# Binder mutations against a bacterial DNA-binding response regulator

The target is a bacterial DNA-binding response regulator.

Target sequence: MRRIVVDMQNALFTDAIAAALRNFDSDFEVFESELPQKTAELCGDVRADVLIAEVTSCTPWTFEDRMKTRSELKKICRRCKIVLTVDENNEKNAADRVRRAKKDGLIDGFLYGSVSSAYLAAFIDTL

Starting minibinder sequence: MKKPWPGLSEEEFLRRLKRAGEIFLKEKKAETLEERARILRERYEENFAQYFDTPEEFIELVMQ

All structures and binding outcomes here are predictions, and none is measured.

## Round 1: N47M

With N47M, predicted affinity is far lower than for the starting design. Binder N47, on helix 2, hydrogen-bonds to the backbone of target F110 and rests against target F123. Methionine cannot donate that side-chain bond, which may explain why the model finds no reliable binding arrangement. The start remains the running best.

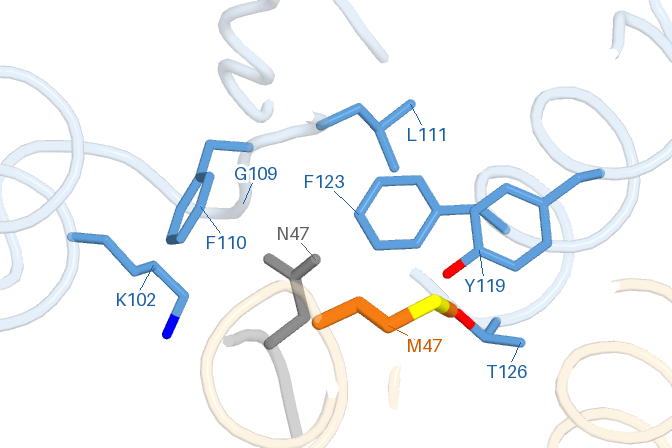
N47M near target F110 and F123, with the old side chain gray, the new one orange and target residues blue. These views use one predicted model apiece and draw its polar contacts as dashes; the description keeps to bonds found in a majority of the models.

## Round 2: W5R

W5R ranks higher and becomes the running best. In the binder's loop, W5 touches target R2, D49, V50 and L127 and hydrogen-bonds to the backbones of D125 and L127. Arginine retains the R2 and L127 contacts and the L127 bond, while binder R19 gains a salt bridge to target D125. A flexible, positive donor may suit the target's acidic chain end well enough to offset the like charge of target R2.

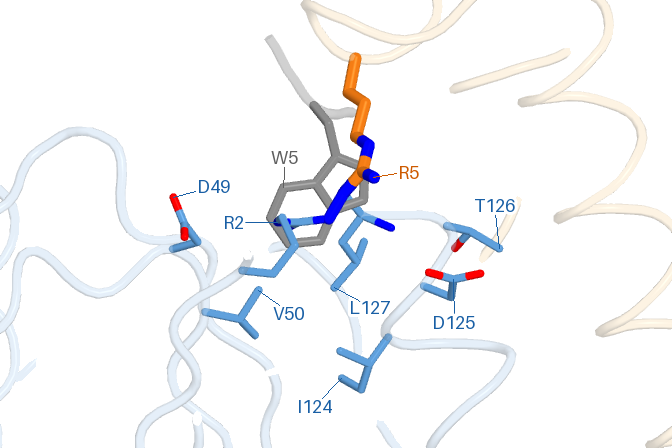
W5R beside target R2, D49, V50, D125 and L127.

## Round 3: R16M

R16M is computed to be strongly unfavorable, so R16 stays. This helix 1 arginine lies against target D125, forming a salt bridge with its side chain and a hydrogen bond with its backbone. Methionine offers length without charge or a side-chain donor, and the variant cannot be placed with confidence.

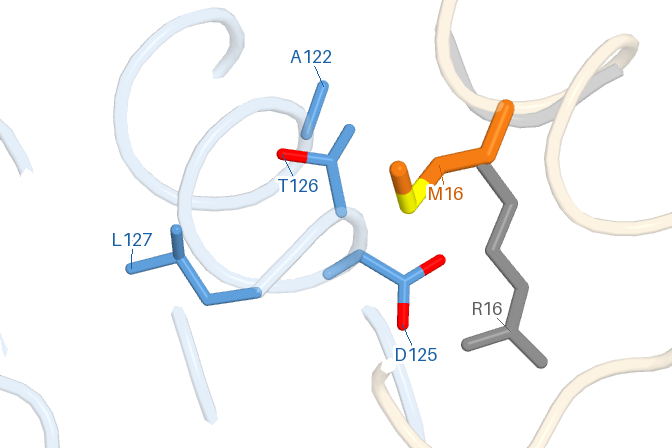
R16M overlaid on the earlier design's pose, near target D125 and T126.

## Round 4: L17N

L17N is much less likely to bind, by the model, and is dropped. Binder L17, on helix 1, sits against target T126, whereas the asparagine variant has no dependable docking. A polar side chain probably weakens this packing and may also destabilize the helix.

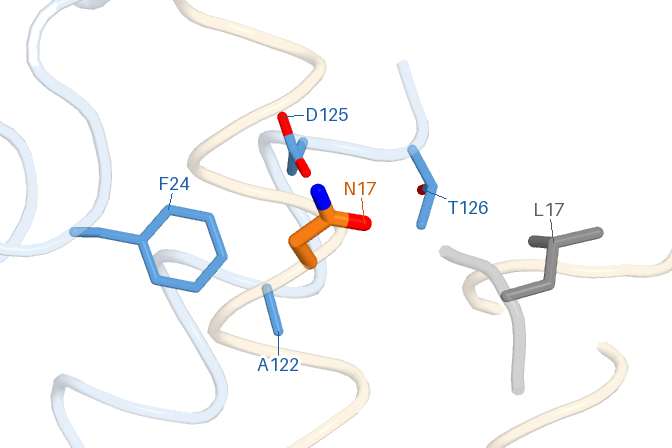
L17N superimposed on the earlier design's pose, with target A122, D125 and T126.

## Round 5: N47K

N47K ranks far lower than the running best, which keeps N47. The predicted complex becomes uncertain. Lysine can donate hydrogen bonds, but it is longer and charged, and probably cannot match asparagine's fit between the target's F110 backbone and F123 ring.

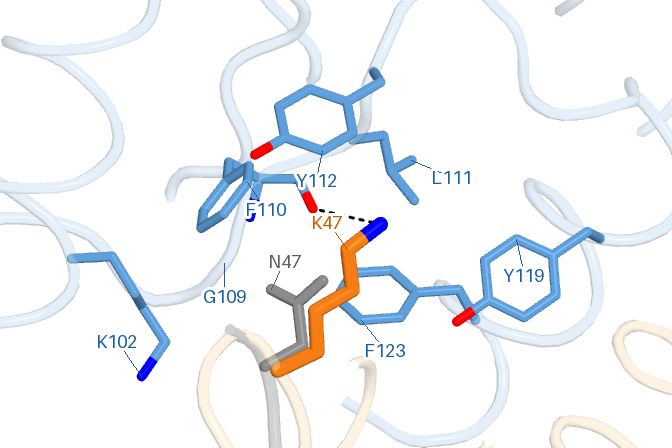
N47K among target K102, F110 and F123.

## Round 6: E27L

Predicted affinity is much lower with E27L, and the mutation is discarded. Binder E27, on helix 1, hydrogen-bonds to target S116. Leucine has no side-chain acceptor and yields no convincing complex, suggesting that this position needs a polar partner for the serine.

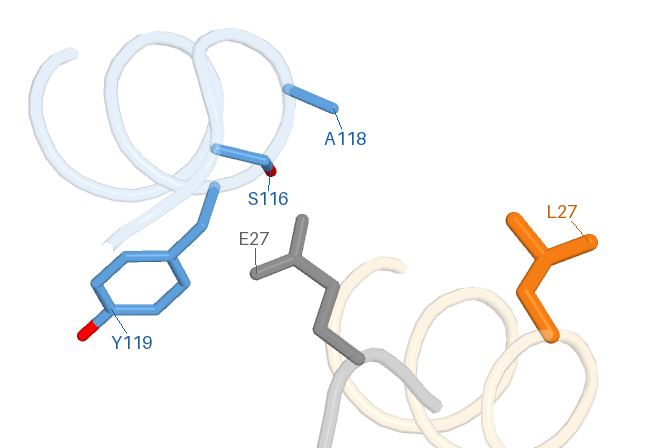
E27L laid onto the earlier design's pose, beside target S116, A118 and Y119.

## Round 7: F13P

F13P ranks about level with the running best and is not carried forward. Binder F13, on helix 1, touches target T126, while proline makes no consistent target contact. The aromatic ring apparently contributes little.

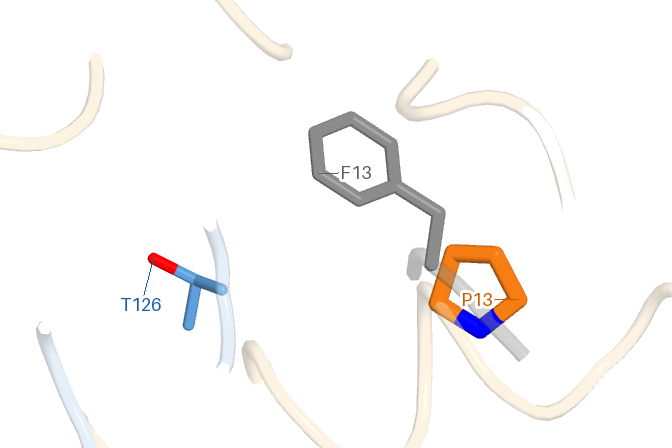
F13P near target T126.

## Round 8: R5D

By the model, R5D is far less likely to bind, so R5 is retained. The loop arginine touches target R2 and L127 and hydrogen-bonds to the L127 backbone. Aspartate might seem a better neighbor for target R2, yet the binder's placement becomes unreliable. Reach and hydrogen-bond donation, shared by tryptophan and arginine, may matter more.

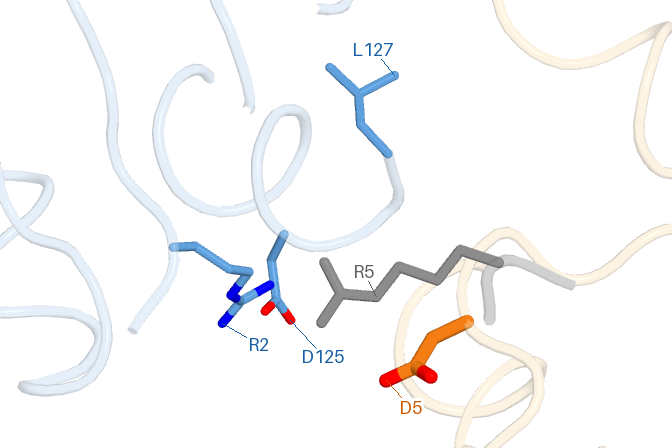
R5D with target R2, D125 and L127.

## Round 9: A20I

A20I is computed to be highly unfavorable and is dropped. Binder A20, on helix 1, sets its methyl group against target A122. Isoleucine gives no well-defined complex, perhaps because a side chain branching so near the backbone crowds the closely spaced helices.

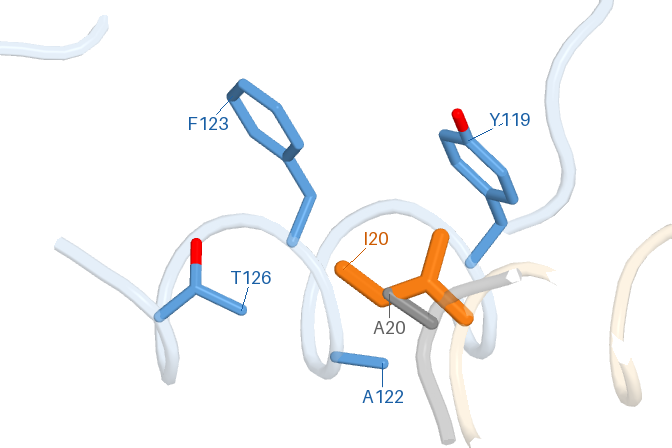
A20I facing target Y119, A122, F123 and T126.

## Round 10: N47I

N47I has far lower predicted affinity, and N47 again stays. Isoleucine could in principle touch target F123 but cannot replace the bond to the target's F110 backbone, and no trustworthy docking emerges. With methionine and lysine faring similarly, a short polar amide appears important.

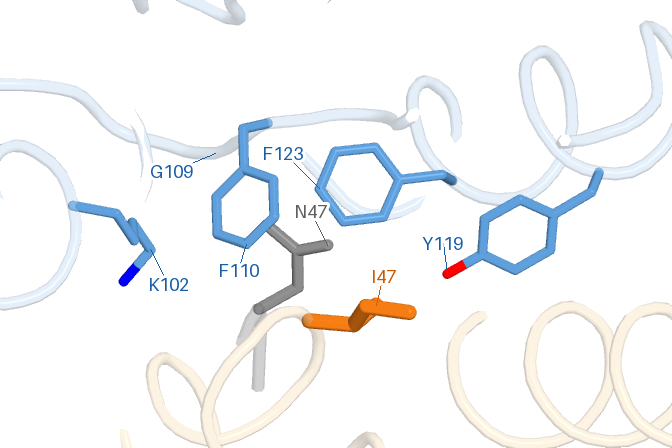
N47I next to target G109, F110 and F123.

## Round 11: A20M

A20M ranks lower, leaving the running best unchanged. Where alanine touches only target A122, methionine also reaches Y119, F123 and T126. However, binder F48 loses its contact with target F123, and binder R16 no longer sits near target R2. The extra bulk may displace existing packing.

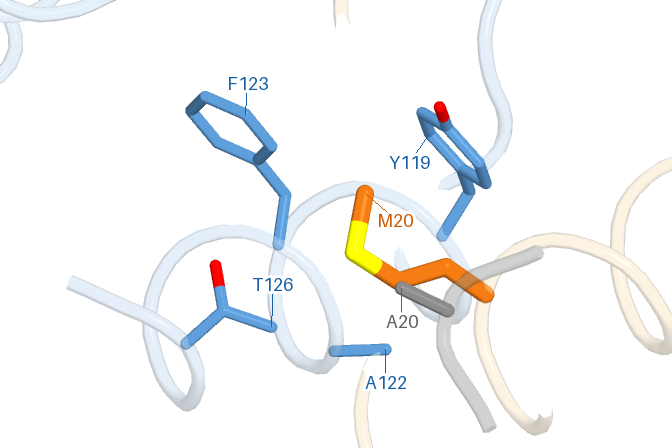
A20M against target Y119, A122, F123 and T126.

## Round 12: A20L

Predicted affinity is essentially unchanged by A20L, so alanine stays. Leucine adds target Y119 and F123 to the A122 contact, while binder I23 loses target A118 and binder R16 again leaves the vicinity of target R2. Gains and losses may cancel. The contrast with isoleucine suggests that shape matters more than volume alone.

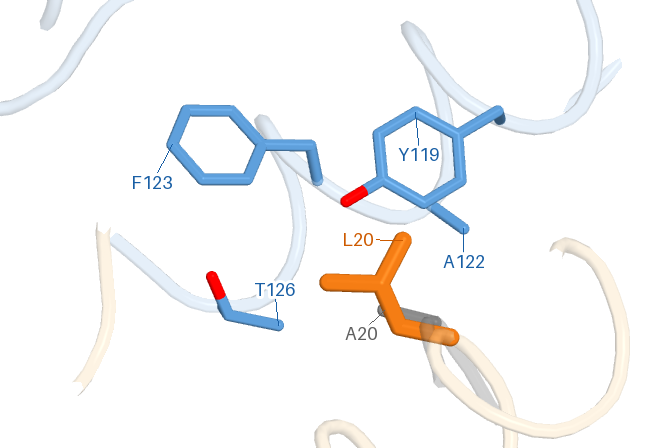
A20L alongside target Y119, A122, F123 and T126.

## Round 13: R16V

R16V makes the design much less likely to bind, by the model, and is discarded. Valine can reproduce neither arginine's salt bridge to target D125 nor its bond to that residue's backbone, and the binding mode is left unresolved. Since both long and short nonpolar replacements rank poorly, these polar interactions are probably what counts.

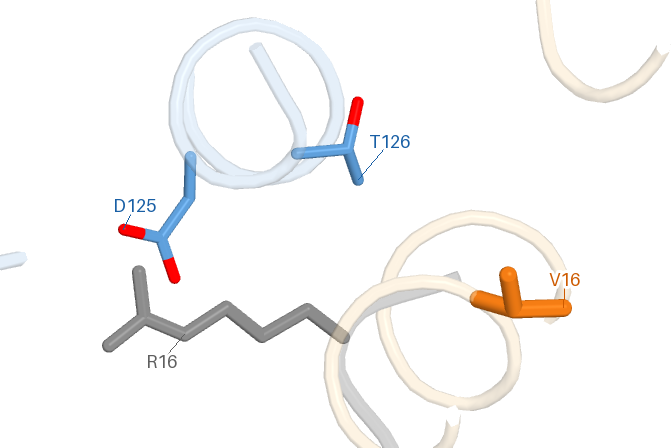
R16V overlaid on the earlier design's pose, next to target D125 and T126.

## Round 14: F13Q

F13Q has far higher predicted affinity, making W5R/F13Q the running best. Phenylalanine only leans on target T126, whereas glutamine hydrogen-bonds to its backbone. Binder Y51 now bonds to that backbone too, and binder R16 and N47 gain contacts with target T126 and F110, respectively. Binder R5 stops touching target R2, and binder R19 loses its salt bridge to target D125. Satisfying the backbone's polar groups plausibly outweighs those losses.

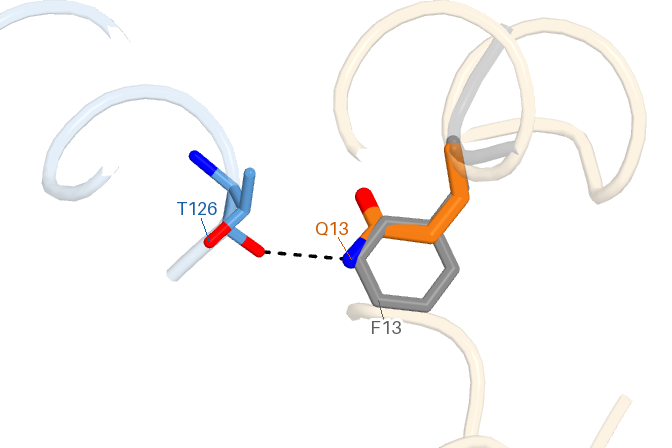
F13Q beside target T126.

## Round 15: R5E

R5E ranks far lower and is not kept. Glutamate reaches farther than aspartate but still cannot donate arginine's bond to the target's L127 backbone, and the model settles on no clear complex. Repulsion from target D125 and the chain terminus may disfavor both acids.

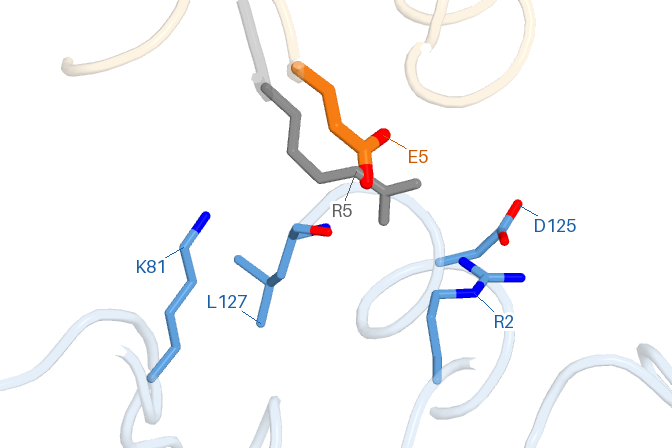
R5E superimposed on the earlier design's pose, near target R2, D125 and L127.

## Round 16: E27D

E27D is computed to be favorable and joins the running best. Aspartate preserves the hydrogen bond to target S116 with a shorter side chain, which may cost less flexibility on binding. Binder R5 regains contact with target R2 and bonds to the target's D125 backbone. Meanwhile, binder R43 loses a hydrogen bond and packing with target Y119, and binder N47 loses packing with target F110, so the benefit may not be purely local.

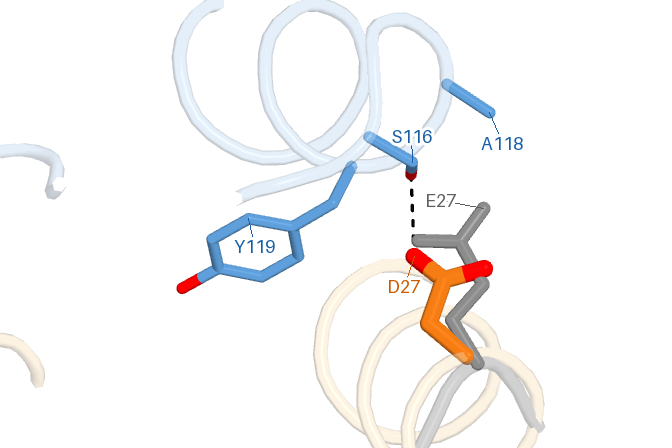
E27D near target S116, A118 and Y119.

## Round 17: E46H

E46H is computed to be roughly neutral, so E46 remains. This helix 2 glutamate touches target F110 and hydrogen-bonds to target Y112, while histidine lies against both rings without that bond. Binder N47 and Q50 gain hydrogen bonds to target Y119 and the D108 backbone, respectively. Binder F48 also meets target Y119, and binder R16 loses target T126. These rearranged contacts bring no clear predicted benefit.

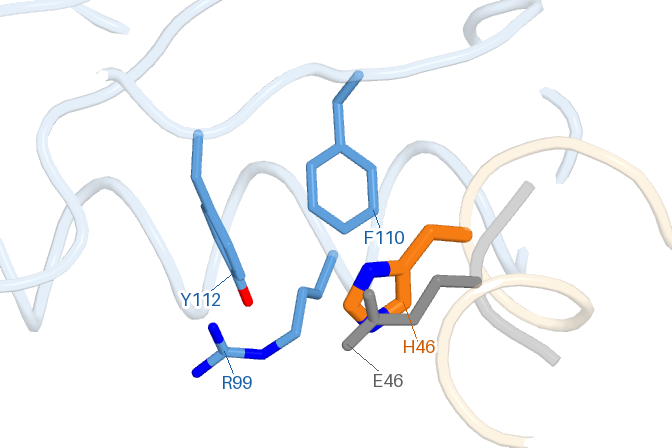
E46H with target R99, F110 and Y112.

## Round 18: F24A

With F24A, the design is more likely to bind, by the model, and becomes the running best. Binder position 24, on helix 1, touches target Y119 with either side chain. Binder R43 regains its contact with that tyrosine, while binder E46 and Q50 lose hydrogen bonds to target Y112 and K102, respectively. Removing the ring may relieve crowding, though the contacts alone do not explain the gain.

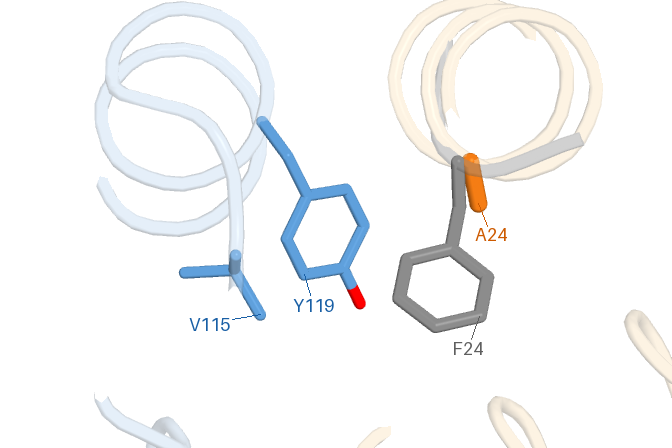
F24A beside target V115 and Y119.

## Round 19: V62L

V62L leaves predicted affinity about the same and is not adopted. Neither side chain at this helix 3 position keeps contact with the target, consistent with a conservative change outside the interface.

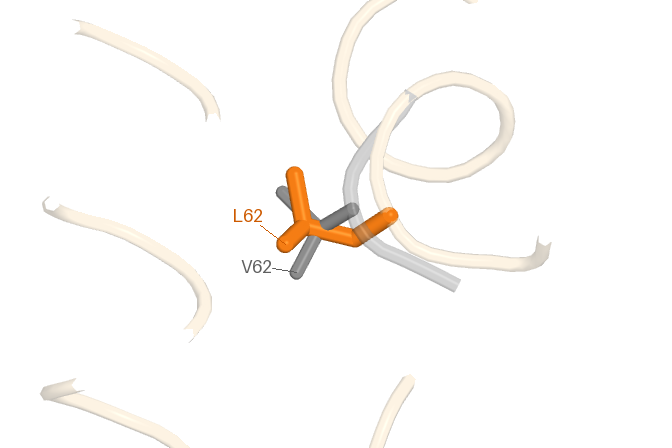
V62L, with no target residue close enough to be drawn.

## What the predictions favor

The overall best is W5R/F13Q/F24A/E27D, which ranks far higher than the start and has a confidently predicted interface.

Final sequence: MKKPRPGLSEEEQLRRLKRAGEIALKDKKAETLEERARILRERYEENFAQYFDTPEEFIELVMQ

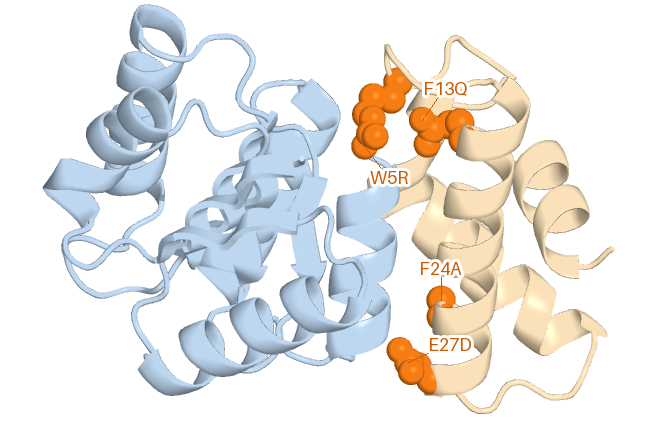
The whole final complex, with the target pale blue, the binder pale orange and side chains that differ from the start as orange spheres.

The predictions favor hydrogen-bond donors around the target's chain end, D125 to L127. Binder R5, Q13, R16 and Y51 all bond to this backbone, and R16 adds a salt bridge to target D125. Elsewhere, short polar side chains are preferred: binder N47 for the target's F110 backbone and binder D27 for target S116.

Between these anchors, binder L17, A20, I23, A24, R43 and F48 cover the target helix from A118 to T126. Binder R19 and E46 extend the interface to target F24 and F110. Alanine suits binder positions 20 and 24, with leucine tolerated at 20.

In the binder, the predictions disfavor acids at 5, nonpolar replacements at 16, 27 or 47, lysine at 47, asparagine at 17, and isoleucine or methionine at 20. Well-placed polar groups appear to do more for predicted affinity than added bulk.